Substitutions in a minibinder against a CBS domain-containing protein

The target is a CBS domain-containing protein from the TACK group.

Target sequence: MKVEDYMTTEVVIVDEEKSVADIAVIMGRERIGSVIVASGGKPKGIFTERDLLTTFLKEGKSLAVAVKEYASTPLIVAPAGISIYEAAYIMADKHIRRLPLVEEEELVGIITARDLVEAYAK

Starting binder sequence: VDEPELIRGLGDILIRRLFAFDGYDDDDAEELFDALIAYLRKTASPDNSDVIEEVERRFRRVLRERA

Predicted structure:
């Protein structure tokens, strides 16, 4: 089973200077759990709803800060042609729950630990 | 940022988290929600208190439906 058959292709990319508050609006509106953070259009990191809830809400930090200060970097990616088992290994090895996928160095999707659970249930 | 949209967006994120498989349990979701309401009551415009109440009612309803 290949990750490209289970991945989400609607990847939201935001500029690194965008505020965490703006990203929270996007996450709520688009019903997404992560955004890719880019500098000059080049993906550099990822910011997740876990980051928002644990880093900001629990600690009472202002949301009016640029996301670049808090995005996870460097961005860990994998080829979209890998299997779901290879994706699971990478997620476990790198301690991540979301894995961006590339084809010819272009971001084409994201697979999550939840996607893997749902793939196994089928 | 439009403050009503931010308030609703944060509420939506927390409600969606009640159903996530990402290692948080339901007790964390209630604690995070109480923290969100406290934060919004402290920092948001008084003009948006009705939006805060809307979010609070929606979250409480979802919790009761899960009980």
């Amino acid at each position: 089973m290949k990750v490209e058959d289970y991945m989400t292709t609607e990847v939201v990319i935001v500029d690194e200077e965008k505020s965490v508050a703006d990203i929270a609006v996007i996450m709520g509106r688009e019903r997404i759990g992560s955004v890719i953070v880019a500098s000059g259009g080049k993906p550099k990191g990822i910011f997740t709803e876990r980051d928002l809830l644990t880093t900001f809400l629990k600690e009472g930090k202002s949301l009016a800060v640029a996301v670049k200060e808090y995005a996870s970097t460097p961005l860990i990616v994998a080829p979209a042609g890998i299997s779901i088992y290879e994706a699971a290994y990478i997620m476990a090895d790198k301690h991540i729950r979301r894995l961006p996928l590339v084809e010819e160095e272009e971001l084409v999707g994201i697979i999550t630990a939840r996607d893997l659970v749902e793939a196994y249930a089928k | 940022v439009d403050e009503p949209e931010l308030i609703r967006g944060l509420g939506d994120i927390l409600i969606r988290r009640l159903f996530a498989f990402d290692g948080y349990d339901d007790d964390d979701a209630e604690e995070l929600f109480d923290a969100l309401i406290a934060y919004l009551r402290k920092t948001a415009s008084p003009d948006n208190s009705d939006v805060i109440e809307e979010v609070e009612r929606r979250f409480r309803r979802v919790l009761r439906e899960r009980a």

Every structure and binding outcome here is a computed prediction, not a measurement.

1. Problem: With binder isoleucine 13 to phenylalanine, leucine 14 to phenylalanine and phenylalanine 21 to alanine, does the candidate hold onto the target as well as the starting design? Solution: No, it is predicted to hold on far less well. Ile13 sat against target Ala24, Met27, Glu49 and Leu53, and Leu14 against Leu53, but the candidate cannot be placed reliably. The new rings may crowd this face of the first helix. The starting design remains the running best.

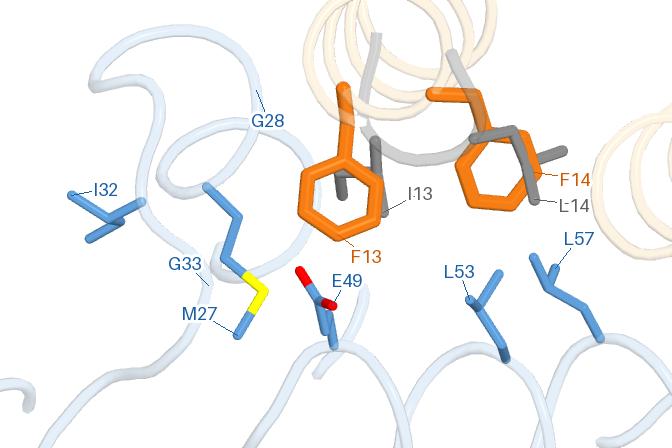
Isoleucine 13 and leucine 14 to phenylalanine near target Met27, Glu49 and Leu53, with old side chains gray, new ones orange and target residues blue. Only one of the repeated predictions is pictured each time, with dashes for its possible hydrogen bonds; the description keeps to bonds found in a majority of the models.

2. Problem: What is the expected binding outcome of leucine 10 to tyrosine, leucine 14 to asparagine and alanine 20 to glutamate? Solution: Probably greatly diminished binding, with no dependable bound arrangement. Binder Leu10 and Leu14 covered target Ala24, Leu52 and Leu53, a nonpolar patch that plausibly suits polar groups poorly. The substitutions are dropped.

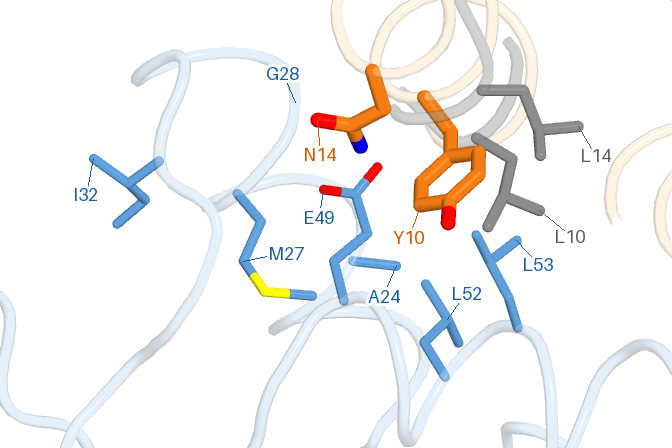
Leucine 10 to tyrosine and leucine 14 to asparagine, near target Ala24, Leu52 and Leu53.

3. Problem: Is binding preserved with leucine 6 to phenylalanine, leucine 14 to glutamate and leucine 36 to valine? Solution: No, predicted binding is sharply reduced, and the binder's placement is uncertain. Leu6 touched target Ala21, Val25 and Leu63, while Leu36, on the second helix, met target Leu57. Burying a charge beside target Leu53 could be costly, though any of the three may be responsible. None is kept.

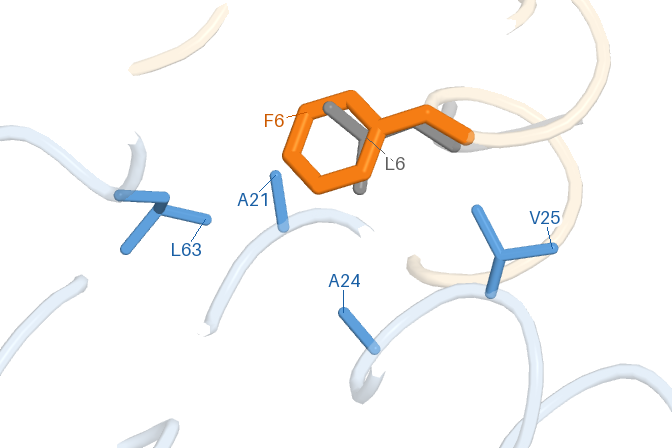
Leucine 6 to phenylalanine, near target Ala21, Val25 and Leu63.

4. Problem: Is leucine 6 to valine with arginine 16 to histidine an improvement over the running best? Solution: No, it is predicted to be on par. The shorter Val6 keeps target Ala21 and Val25 but loses Leu63. His16 stays against target Arg31, without arginine's salt bridge to Glu49 or hydrogen bond to the Ile32 backbone. New contacts, such as binder Asp12 against target Gly28, may compensate. The running best is unchanged.

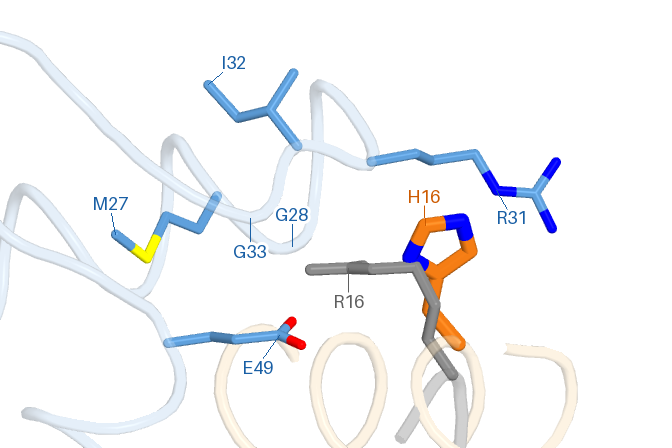
Arginine 16 to histidine, near target Arg31, Ile32 and Glu49.

5. Problem: With aspartate 22 to glycine and alanine 38 to threonine, does the binder still hold on as well? Solution: Yes, about as well, by prediction. Loop residue Asp22 hydrogen-bonded to target Arg97 through backbone but lay near the like-charged Glu49. Glycine gives up both, so loss and relief may cancel. Position 38 makes no lasting contact either way. Neither substitution is kept.

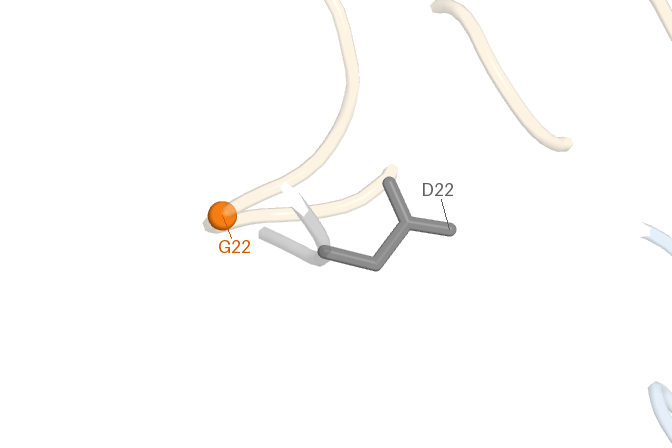
Aspartate 22 to glycine, with the old binder overlaid on the new pose and no target residue near enough to draw.

6. Problem: What binding outcome is expected from arginine 16, aspartate 22 and leucine 36 each to phenylalanine? Solution: Probably much weaker binding, and no trustworthy complex emerges. Phenylalanine cannot reproduce the polar links from binder Arg16 to target Ile32 and Glu49, which may contribute, as may the bulk added elsewhere. All three are discarded.

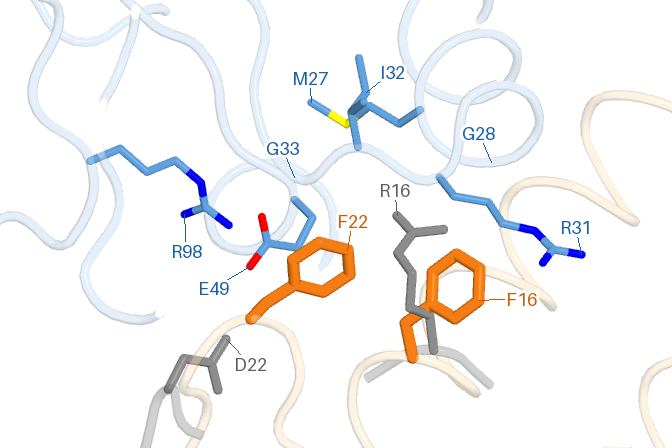
Arginine 16 and aspartate 22 to phenylalanine, with target Arg31, Glu49 and Arg98.

7. Problem: Is binding preserved with leucine 10 to isoleucine, arginine 16 to methionine and tyrosine 39 to asparagine? Solution: No, modelled binding falls steeply, leaving no reliable contacts to inspect. Methionine lacks the charge that paired with target Glu49, isoleucine branches differently beside target Ala24 and Leu52, and asparagine removes the ring that lay on target Gly60. Any of these could matter, and the starting design stays.

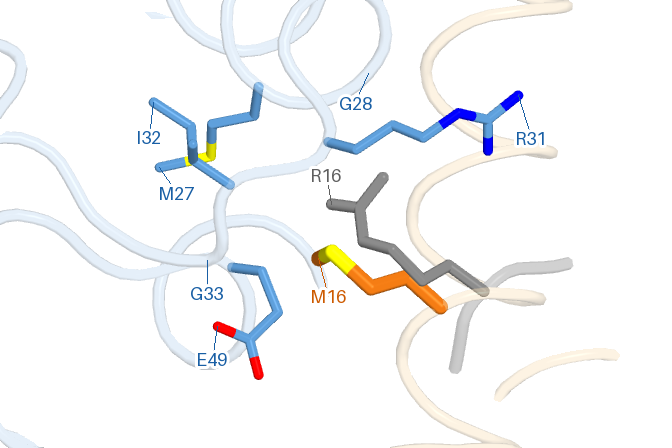
Arginine 16 to methionine, near target Arg31, Ile32 and Glu49.

8. Problem: Do arginine 16 to histidine, arginine 17 to tyrosine and phenylalanine 21 to glutamate improve on the running best? Solution: Yes, a predicted improvement. His16 hydrogen-bonds to target Glu49 and the Arg31 backbone. Arg17 sat near the like-charged target Arg50, whereas neutral Tyr17 lies against Glu49, Arg50 and Leu53. Phe21 only grazed target Arg114, while Glu21 forms a salt bridge with Arg98, despite nearby Glu49. Better charge matching is a plausible reason, though no substitution is isolated. All three are carried forward.

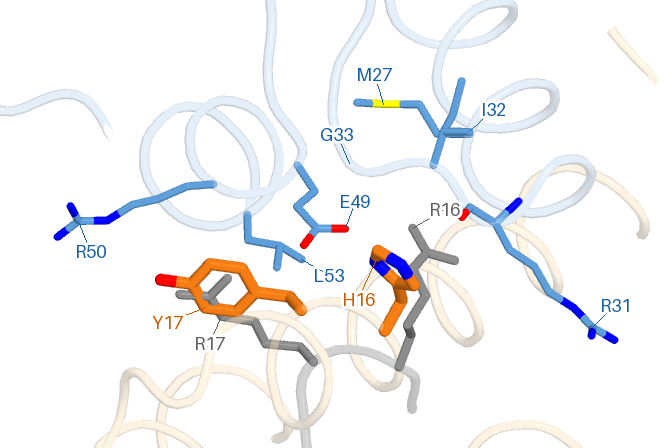
Arginine 16 to histidine and arginine 17 to tyrosine, near target Arg31, Glu49, Arg50 and Leu53.

9. Problem: With leucine 6 to tyrosine and glutamate 31 to glutamine, does the candidate hold on as well as the running best? Solution: No, its predicted hold is far weaker. Tyr6 touches the same target residues as leucine, but binder Leu10 loses target Leu52, perhaps because the ring shifts the helix. On the second helix, neutral Gln31 forfeits a salt bridge with target Lys58. Both are dropped.

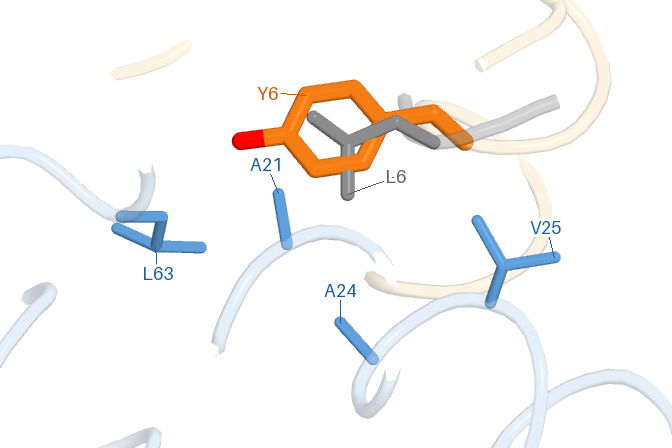
Leucine 6 to tyrosine, near target Ala21, Val25 and Leu63.

10. Problem: What is the expected outcome of valine 1 to proline, aspartate 27 to glutamate and arginine 66 to histidine? Solution: Probably improved binding. Pro1 keeps target Ala21 and trades Asp22 for nonpolar Val25. In the binder's loop, the longer Glu27 reaches target Arg50 for a salt bridge that aspartate lacked, and neighbouring Asp26 gains one with target Arg97. Position 66 has no steady contact. The new charge pairs may explain the gain, though proline could share in it. All three join the running best.

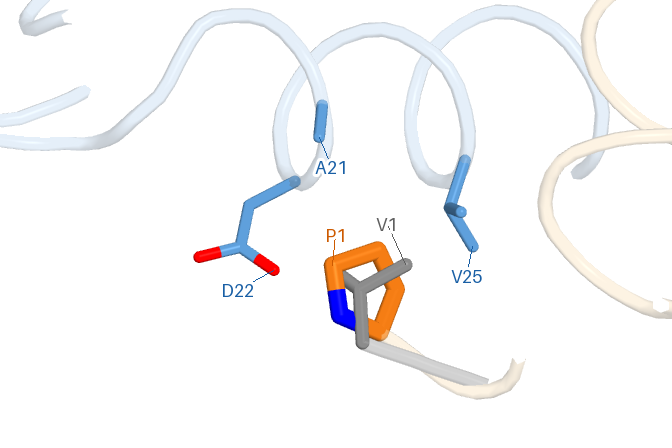
Valine 1 to proline, near target Ala21, Asp22 and Val25.

11. Problem: Is binding preserved with glutamate 5 to aspartate, leucine 36 to isoleucine and tyrosine 39 to lysine? Solution: No, it is predicted to be reduced. The shorter Asp5 now only brushes target Val25. Lys39 makes new hydrogen bonds to the target backbone but loses tyrosine's contacts with Gly60, Lys61 and Leu63. Ile36 adds target Leu53 and Phe56 to Leu57. These mixed changes do not clearly explain the decline. The running best stands.

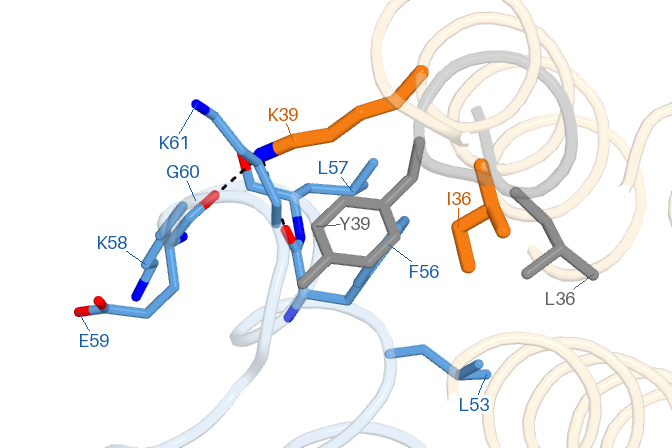
Tyrosine 39 to lysine and leucine 36 to isoleucine, near target Phe56, Leu57 and Gly60.

12. Problem: Is isoleucine 13 to phenylalanine with leucine 32 to glutamine an improvement? Solution: No, it is a large predicted step backward, without a credible docked position. Phe13 again accompanies a steep drop, suggesting limited room among target Ala24, Met27, Glu49 and Leu53. Replacing binder Leu32, which rested on target Lys58, may also hurt. Neither is kept.

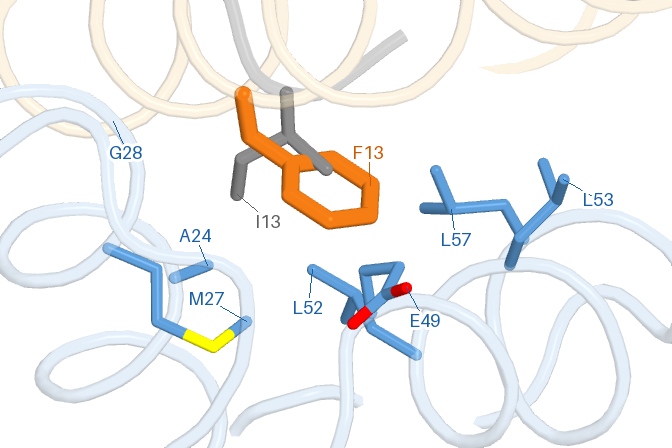
Isoleucine 13 to phenylalanine, near target Ala24, Met27, Glu49 and Leu53.

13. Problem: With tyrosine 17 to leucine, alanine 20 to valine and serine 45 to proline, does the binder hold on as before? Solution: No, it is expected to hold on much less well. Leu17 loses tyrosine's hydrogen bond to target Arg50 and its contact with Leu53, and binder Asp26 parts from target Arg97. Val20 retains the backbone hydrogen bond to target Arg114. The missing tyrosine is a likely contributor, although Pro45, off the interface, could alter the fold. All are discarded.

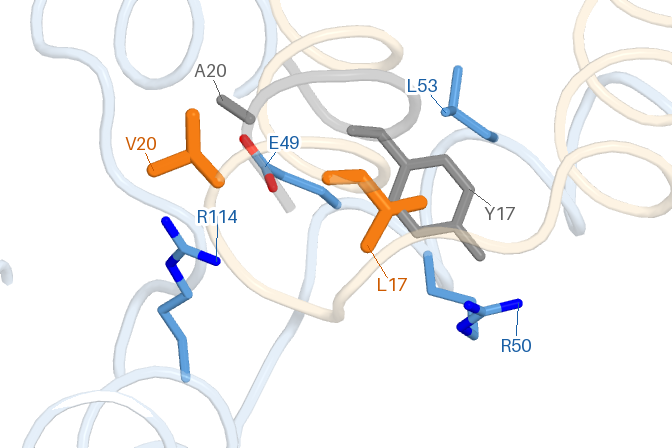
Tyrosine 17 to leucine and alanine 20 to valine, near target Arg50, Leu53 and Arg114.

14. Problem: What is the expected outcome of aspartate 12 to asparagine and aspartate 22 to glycine? Solution: Probably improved binding. Asn12 still touches target Gly28 and adds a hydrogen bond to its backbone, while Gly22 gives up a salt bridge that aspartate had formed with target Arg114. An amide can donate a hydrogen bond where a carboxylate cannot, which may explain the gain, but Asn12 is not tested alone. Both are carried forward.

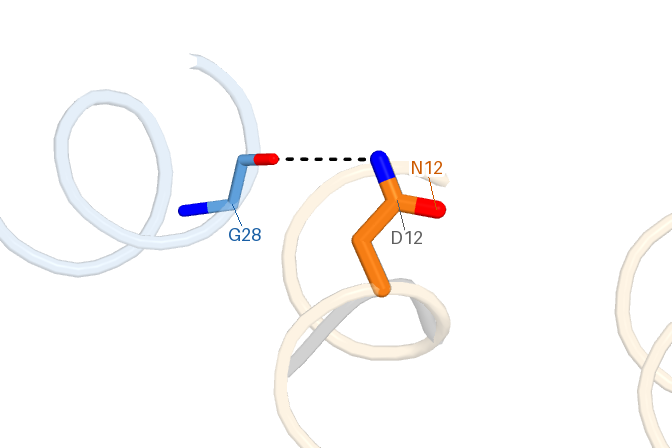
Aspartate 12 to asparagine, beside target Gly28.

15. Problem: Is binding preserved with glutamate 3 to proline, leucine 10 to methionine and tyrosine 24 to histidine? Solution: No, computed binding is reduced. Met10 keeps target Leu63 but loses Leu52, and Pro3 makes no steady contact. His24 gains contacts with target Arg50 and Arg97, yet the salt bridges from binder Asp26 and Glu31 disappear. The losses seem to outweigh the gains, and the running best stays.

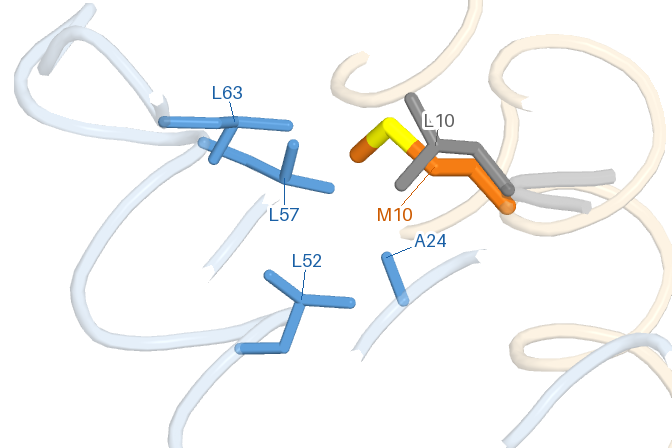
Leucine 10 to methionine, near target Leu52 and Leu63.

16. Problem: Is histidine 16 to lysine with aspartate 26 to glutamate an improvement over the running best? Solution: No, it is predicted to be a major step backward. Lys16 pairs with target Glu49, but loses the hydrogen bond to the Arg31 backbone and brings positive charge near Arg98. Glu26 no longer pairs with target Arg97, and binder Tyr17 and Glu27 lose their polar links to target Arg50. Disruption of this network is a plausible cause. Both are dropped.

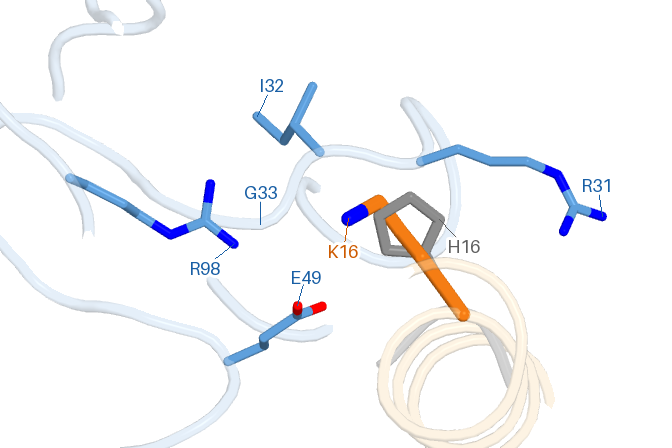
Histidine 16 to lysine, near target Arg31, Glu49 and Arg98.

The overall best is candidate 14, predicted to bind far better than the starting design. It carries Pro1, Asn12, His16, Tyr17, Glu21, Gly22, Glu27 and His66.

Final binder sequence: PDEPELIRGLGNILIHYLFAEGGYDDEDAEELFDALIAYLRKTASPDNSDVIEEVERRFRRVLREHA

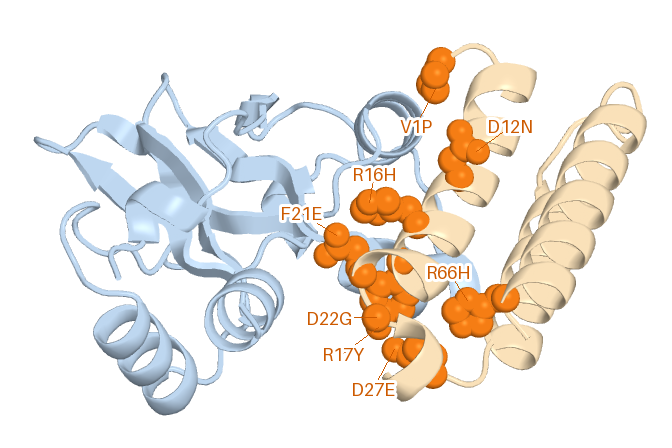
The whole final complex, with the target pale blue, the binder pale orange and side chains that differ from the start as orange spheres.

The predictions favor a first helix whose aliphatic Leu6, Leu10, Ile13 and Leu14 cover the target's nonpolar surface of Ala21, Ala24, Val25, Met27, Leu52, Leu53 and Leu63. Binder Leu36 and Tyr39 extend that cover around target Leu57. Beside this core, they favor hydrogen-bonding side chains that need no charge: Asn12 for the backbone of target Gly28, His16 for target Glu49 and the Arg31 backbone, and Tyr17 for target Arg50. Around the rim they favor acids, with binder Glu21, Asp26, Glu27 and Glu31 meeting target Arg98, Arg97, Arg50 and Lys58, respectively.

They disfavor aromatic rings at binder positions 6, 10, 13 and 14, polar side chains at 14, and changes that break the rim's salt bridges. Positive charge near target Arg50 or Arg98 also looks best avoided. Because every candidate combines substitutions, these preferences are inferred from groups of changes.